The binder covered a largely helical face of a carrier domain-containing protein from Streptomyces. Exposed phenylalanines and a valine made much of this surface greasy, with polar and charged side chains around the edges.

Target sequence: MSETAQNTEDLVLEQFRTYSGNGGMTATDDFFTAGGDSFTAVHASTAISALTGLDLAPSLLFAHRTARALAARIDDALPPGGTTEGTG

Starting minibinder, 93 residues: SNYVPENYLYVVGIKFKKDGKLYIALGVFYPKKPYASILILEPGNKIAKVYELPPGSVKTVEDALKEAKKYVKEFAGEDVEIIEIKKSAKKVN

Folding the sequences together gives this model.
Amino acid sequence: MSETAQNTEDLVLEQFRTYSGNGGMTATDDFFTAGGDSFTAVHASTAISALTGLDLAPSLLFAHRTARALAARIDDALPPGGTTEGTG
Amino acid sequence: SNYVPENYLYVVGIKFKKDGKLYIALGVFYPKKPYASILILEPGNKIAKVYELPPGSVKTVEDALKEAKKYVKEFAGEDVEIIEIKKSAKKVN
């Protein structure tokens, strides 16, 4: 509860910033406009999958290109309270 | 193994031209799943087509590139103009 990144959006935005190389991008900035490309999108998607424990297809990032949009899509897939699973 | 090792992500990218447009074929081979797929991206990073490969069909970046080239030719024809190829293999947790 009191951990720094408590919601999915902050987690996704951190990865978007890392993989786009744009530490100043916001949750509503398009990953590809912010400096990302198709390669870095795959790496970001993989990192997000590992951190959430969810089996996220990389195509989701291409369809939900802002941290806010992707986080909303991820939250729709999670039960209340959020869970990471080590199984695939 | 019959699967890509769980601690590696393999990505290959092939830039090619079809009908005057630049496309990217992006081969993605996940570390924790024996999935393999080729995403064909049109301009603007929009998905035009997805090809799913049998689990365990790719063991190396070299195999990934060969599969990606095969599906580029299936999508755009044997005479496709390939412009650029990028590859990566990254160890992941």

The binder laid its β-strands across the target's Phe39, Val42, Pro58 and Phe62, and a turn reached toward the target's Arg65. A script chose mutations in the binder, and each candidate was compared with the incumbent, the best design so far. All structures and effects came from computation, and none was measured in an experiment.

The first candidate was Gly44Trp/Ile47Glu. Gly44, in a loop, had a backbone hydrogen bond to the target's Arg65, while Ile47 rested on the target's Ser59 and Phe62. On this prediction, the pair would make binding much weaker. The variant could not be placed reliably on the target. A charge beside an aromatic ring or a bulky residue in the turn could each have been responsible.

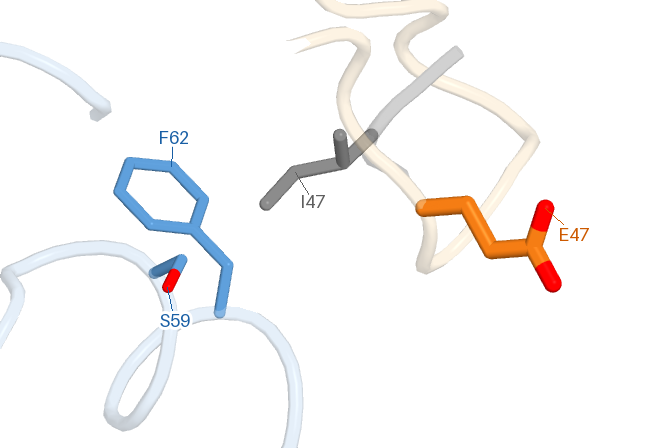
Ile47Glu overlaid on the earlier pose near Ser59 and Phe62, with the old side chain in gray, the new one in orange and target residues in blue. These views use one predicted model apiece and draw its polar contacts as dashes; a bond that most other predictions lack is treated as absent in the text.

Val11Lys/Leu41Ser changed a strand valine that touched the target's Phe39 and Val42, and a strand leucine that touched its Phe62. Here the mutations sharply lowered predicted binding. No trustworthy complex emerged, plausibly because polar side chains had replaced greasy ones at both ends of the hydrophobic patch.

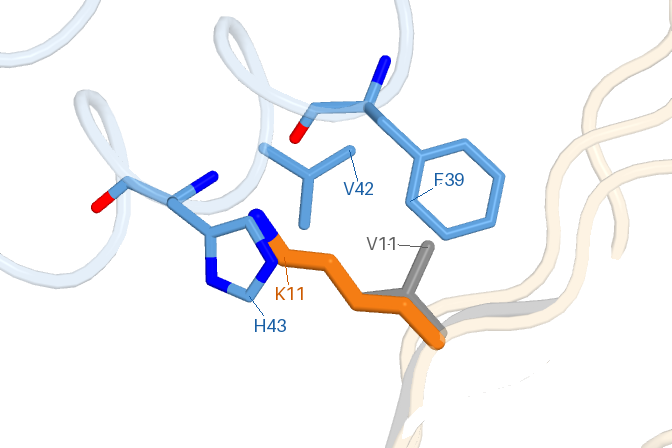
Val11Lys superimposed on the earlier pose, beside the target's Phe39, Val42 and His43.

Val11Leu/Ile24Leu altered the same valine, along with an isoleucine that only grazed the target's Ser38. The predicted direction for binding was upward, and this became the incumbent. Leu11 kept the target's Phe39 and Val42 and also reached His43, while Leu24 stayed marginal. The extra carbon at position 11 may have filled the space better, though the two changes were not separated.

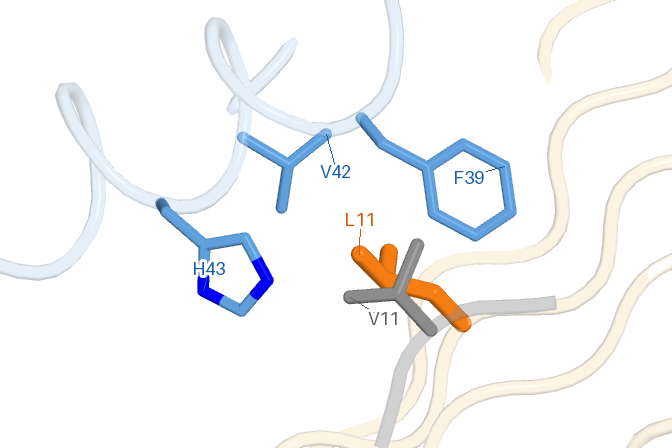
Val11Leu with the target's Phe39, Val42 and His43.

Leu11His/Val28Met replaced that new leucine and a valine lying against the target's Val42 and Pro58. The variant was predicted to bind far worse. Its position on the target was too uncertain to read contacts from. Histidine may have been too polar for the site, or methionine too long for the space beside Val42.

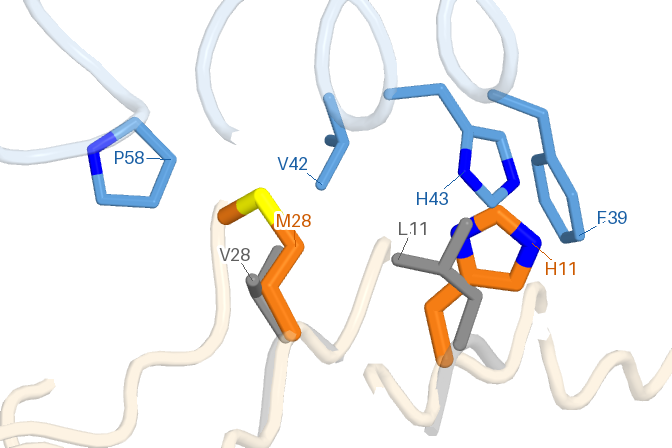
Leu11His and Val28Met set onto the earlier pose, with the target's Phe39, Val42, His43 and Pro58.

Next came Leu26Met/Leu41Ile. Leu26 sat centrally, touching the target's Ser38, Phe39, Val42 and Phe62, and Leu41 shared Phe62. The modelled swap would weaken binding greatly. Ile41 held on to Phe62, but Met26 retained only Phe39 and Val42. Despite new hydrogen bonds elsewhere, the binder's Tyr30, Pro34 and Tyr35 lost contacts. Since both replacements were hydrophobic, shape seemed to matter as well as greasiness.

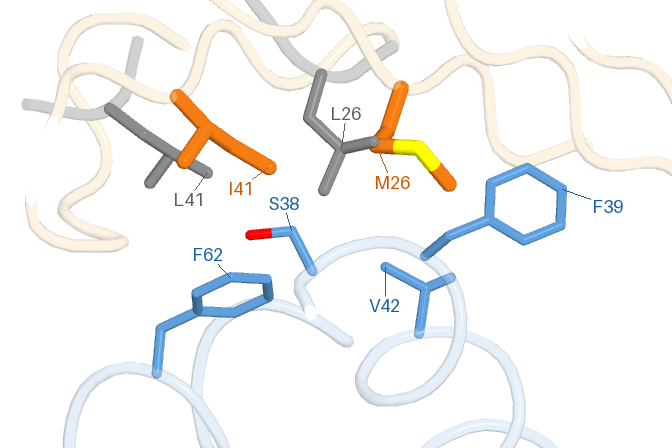
Leu26Met and Leu41Ile among the target's Ser38, Phe39, Val42 and Phe62.

In Tyr35His/Leu41Met, the leucine on the target's Phe62 changed together with a loop tyrosine. That tyrosine had lain along the target's Asp55, Leu56 and Ala57, hydrogen bonding to the backbone of Asp55. Computed binding fell steeply. Met41 still met Phe62, and His35 touched and hydrogen bonded to Asp55 but missed Leu56 and Ala57. The smaller ring may have covered too little of the target's loop.

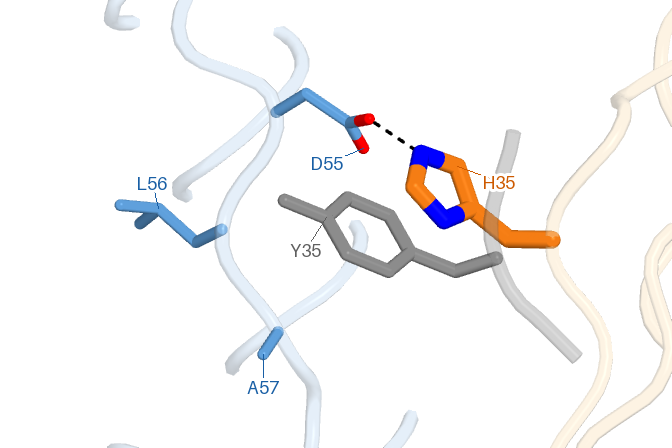
Tyr35His beside the target's Asp55, Leu56 and Ala57.

Leu41Lys/Gly44Ala involved the binder's contact with the target's Phe62 and its backbone bond to Arg65. The prediction for binding pointed far downward, and there was no dependable pose. Lysine would have put a charge by the phenyl ring, and alanine might have strained a turn suited to glycine.

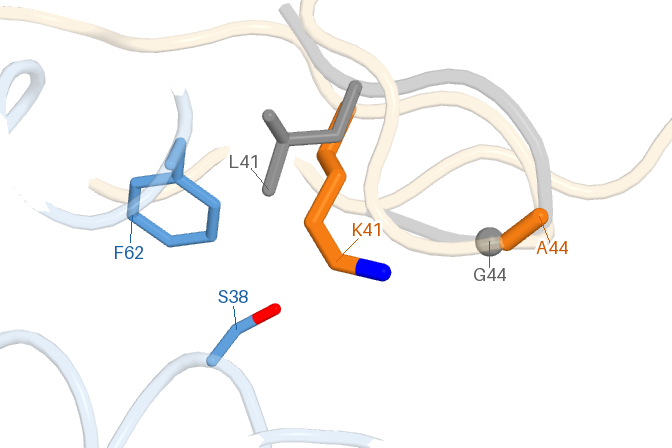
Leu41Lys and Gly44Ala, shown with the target's Ser38 and Phe62.

Leu24Tyr/Leu39Glu exchanged a leucine that brushed the target's Ser38 and another that leaned on its Ser59 and Phe62. This variant was expected to bind much worse. Tyr24 found no lasting partner, Glu39 kept only Ser59, and the binder's Asn45 lost its backbone bond to the target's Arg65. Some contacts from the binder's Pro34 and Tyr35 went too. A carboxylate was presumably a poor substitute for leucine's cover over Phe62.

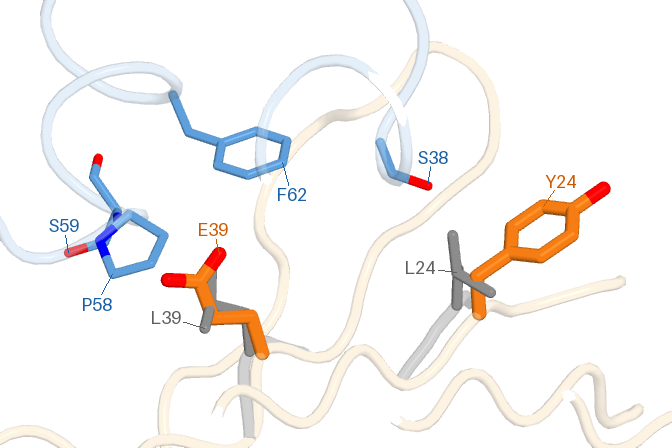
Leu39Glu and Leu24Tyr near the target's Ser38, Pro58, Ser59 and Phe62.

Gly13Tyr/Tyr35Asn changed a strand glycine at the fringe of the target's Phe39 and the tyrosine spanning its Asp55 to Ala57. As predicted here, these mutations would make binding far weaker. Tyr13 did settle against Phe39, but Asn35 kept just a hydrogen bond to Asp55. As with histidine, a polar link apparently could not replace tyrosine's broad surface, although the new ring at position 13 might also have carried a cost.

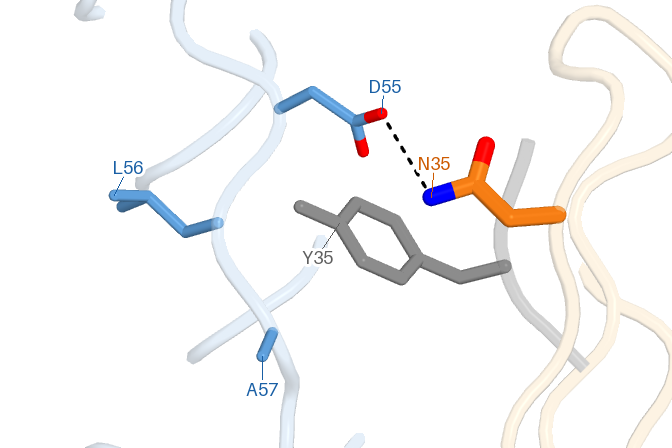
Tyr35Asn next to the target's Asp55, Leu56 and Ala57.

Lys33Arg/Ser88Glu concerned a loop lysine with no consistent target partner and a strand serine that scarcely met the target's Phe39. Here the pair raised predicted binding and took over as the incumbent. Arg33 formed a salt bridge with the target's Asp55 and a hydrogen bond to the backbone of Leu56. Glu88 lay against the target's Phe39 and hydrogen bonded to His43. Arginine's branched tip can engage several acceptors at once, and glutamate reaches farther than serine, so either or both may have helped.

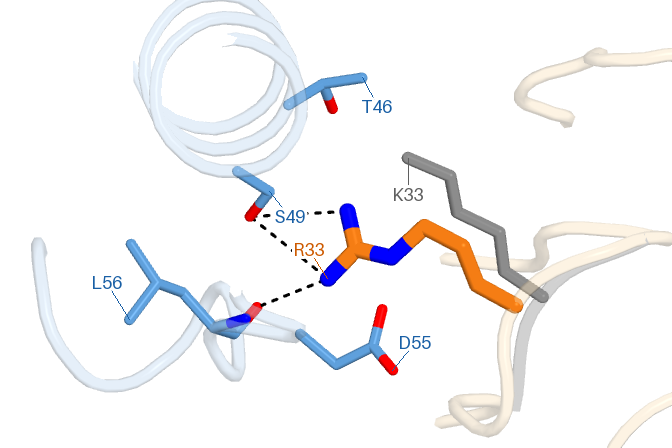
Lys33Arg with the target's Thr46, Ser49, Asp55 and Leu56.

Leu26Phe/Leu39Tyr put rings in place of the central leucine, which spanned the target's Ser38, Phe39, Val42 and Phe62, and the leucine on its Ser59 and Phe62. The computed trend in binding was strongly downward. Phe26 kept the same partners, but Tyr39 lost Phe62, and the binder's Tyr30 no longer nestled against the target's Thr46. The rings may have been too bulky for the close fit that leucine allowed.

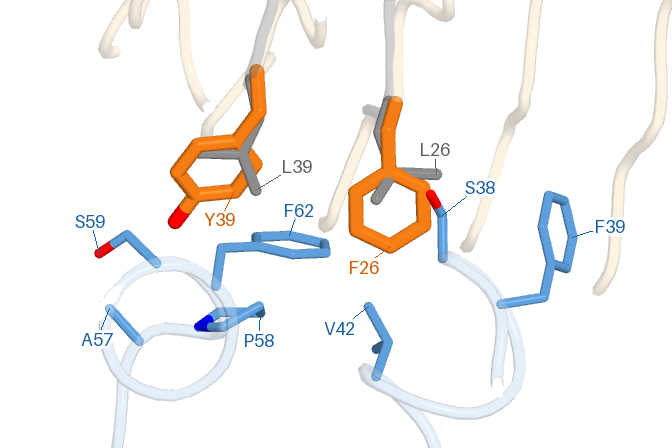
Leu26Phe and Leu39Tyr facing target residues including Phe39, Val42, Ser59 and Phe62.

Leu11Ala/Arg33Thr shortened the leucine on the target's Phe39 and Val42, and the arginine linked to its Asp55 and Leu56. The variant was expected to bind far worse. Ala11 reached only Phe39, and Thr33 had no regular contact with the target. Both side chains seemed too short for their former jobs.

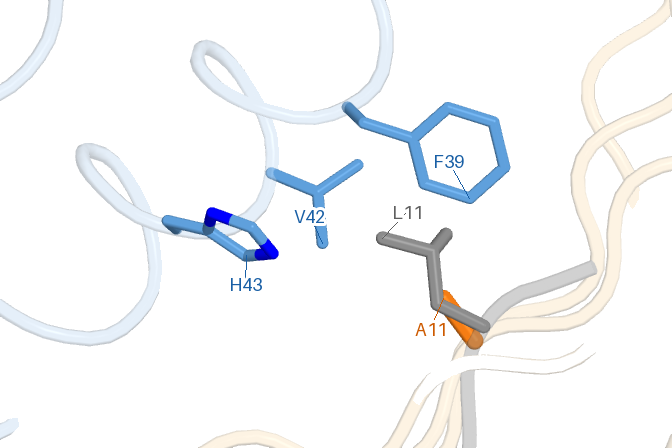
Leu11Ala opposite the target's Phe39, Val42 and His43.

With Leu41Val/Lys86Phe, the mutated residues had been touching the target's Phe62 and Phe39, respectively. By this model, the mutations would leave binding much weaker. Both replacements kept those partners, yet the binder's Leu26 lost the target's Val42 and Phe62, and the binder's Asn45 lost Phe62 while gaining a hydrogen bond to Ser38. This suggested that the surrounding fit had shifted.

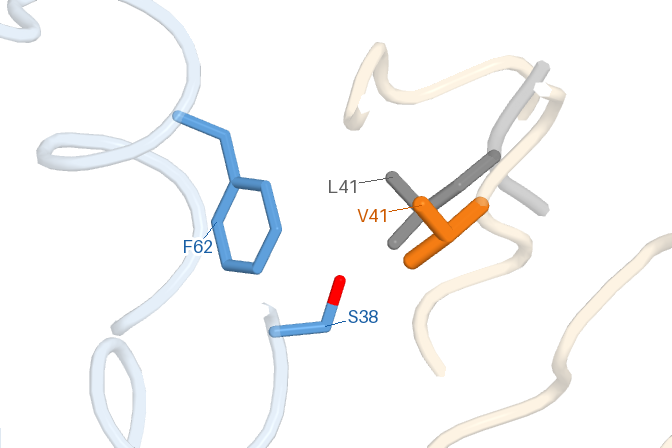
Leu41Val near the target's Ser38 and Phe62.

Leu11Ile/Ala36Ser paired the leucine at the target's Phe39 and Val42 with a loop alanine that had no stable target contact. The change increased modelled binding, giving a new incumbent. Ile11 touched the target's Phe39, Val42 and His43, while Ser36 remained unengaged. The binder's Arg33 drew against the target's Asp55, and the binder's Val92 left the target's Thr46. Isoleucine's preference for β-strands may have contributed, but these small contact changes did not clearly explain the gain.

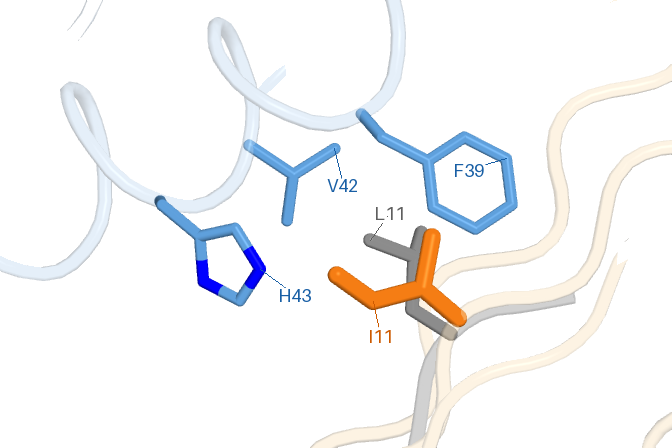
Leu11Ile against the target's Phe39, Val42 and His43.

Tyr30Leu/Asn45His followed. Tyr30 had hydrogen bonded to the target's Thr46 and rested on Thr46 and Pro58, while Asn45 touched the target's Phe32 and Phe62 and bonded through its backbone to Arg65. The predicted effect on binding ran downward. His45 kept those contacts and added the target's Asp37 and a hydrogen bond to Ser38. Leu30, however, disengaged, and the binder's Arg33 lost hydrogen bonds to the target's Ser49 and Leu56. The tyrosine may have been bracing its loop.

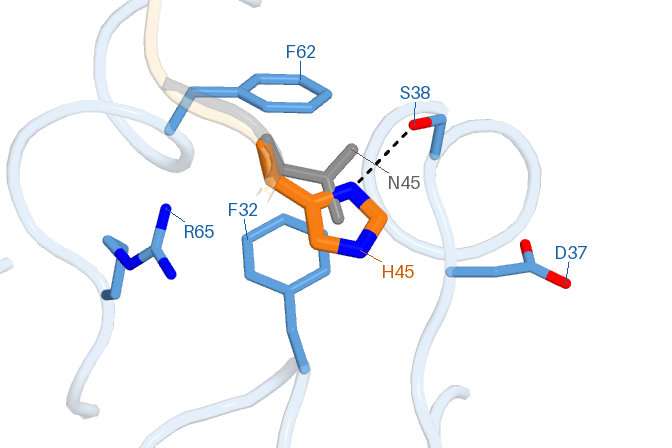
Asn45His among the target's Phe32, Asp37, Ser38, Phe62 and Arg65.

Val28Ala/Gly44Ser changed the valine between the target's Val42 and Pro58, and the glycine bonded to its Arg65. This variant was predicted to bind worse. Ser44 preserved the backbone bond, but Ala28 no longer reached Pro58. The binder's Arg33 again lost its hydrogen bonds to the target's Ser49 and Leu56, so a gap at position 28 may have unsettled the nearby loop.

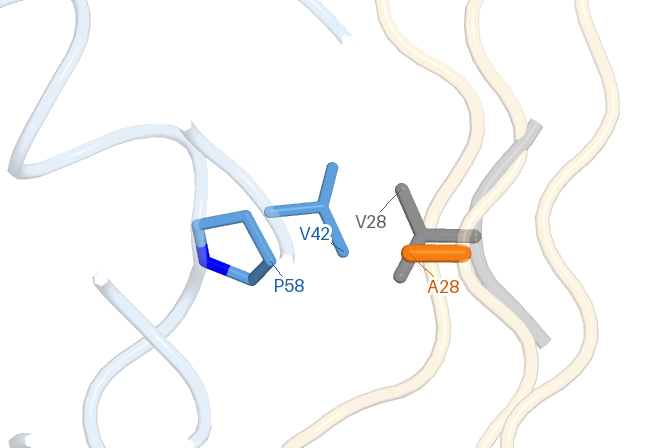
Val28Ala with the target's Val42 and Pro58.

Tyr30Arg/Leu41Val replaced the tyrosine on the target's Thr46 and Pro58 and the leucine on its Phe62. On this prediction, binding would become much weaker. Arg30 kept Pro58 but traded Thr46 for a hydrogen bond to the target's Leu56 backbone, while the binder's Arg33 lost its bonds to Leu56 and Ser49. The arginines may have competed. Val41 still touched Phe62, but the binder's Leu26 came away from it, as in the earlier Val41 candidate.

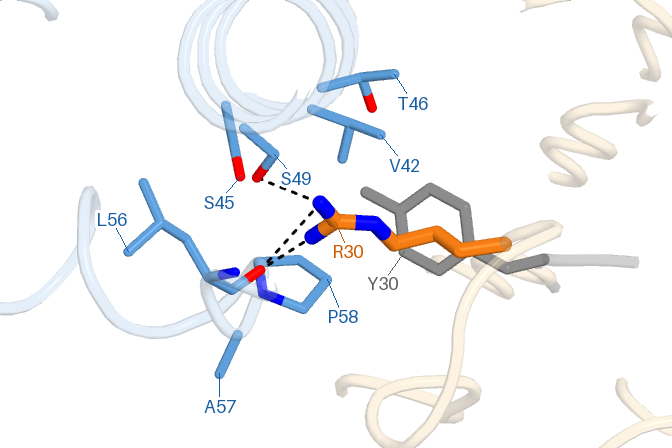
Tyr30Arg amid target residues including Thr46, Ser49, Leu56 and Pro58.

The best design overall was therefore the Leu11Ile/Ala36Ser candidate, carrying Val11Ile/Ile24Leu/Lys33Arg/Ala36Ser/Ser88Glu relative to the start. It was predicted to bind far better than the starting design, with a confidently modelled interface.

Final sequence: SNYVPENYLYIVGIKFKKDGKLYLALGVFYPKRPYSSILILEPGNKIAKVYELPPGSVKTVEDALKEAKKYVKEFAGEDVEIIEIKKEAKKVN

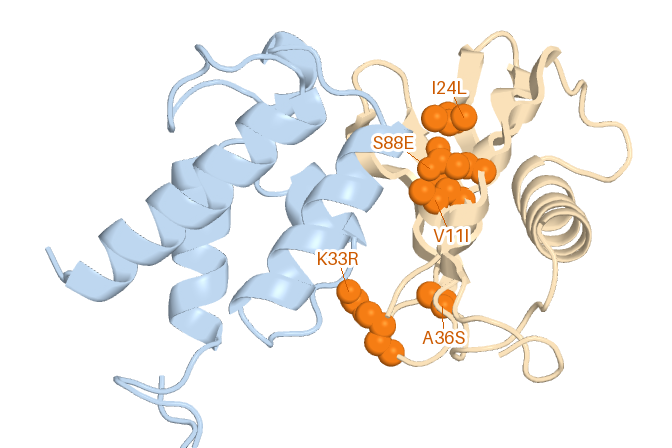
The final complex, with the target in pale blue, the binder in pale orange and side chains that differ from the start as orange spheres.

For this target, the predictions favored medium-sized aliphatic side chains over the hydrophobic patch. On the binder, that meant isoleucine or leucine at 11 facing the target's Phe39, Val42 and His43, valine at 28 against its Val42 and Pro58, and Leu26, Leu39, Leu41 and Ile47 around its Phe62. Every candidate that replaced Leu41 was predicted to fare far worse, though always with a second mutation, so individual contributions remained uncertain.

Around the edge, the predictions favored long side chains with matching polar partners: the binder's Arg33 for the target's Asp55, and its Glu88 for the target's His43. They also favored keeping the binder's Tyr30 and Tyr35 over the target's Thr46 and Asp55 region, and its Gly44 and Asn45 backbone beside the target's Arg65. They argued against charges in the middle of the greasy patch, rings in place of its leucines, and shorter side chains that gave up existing contacts.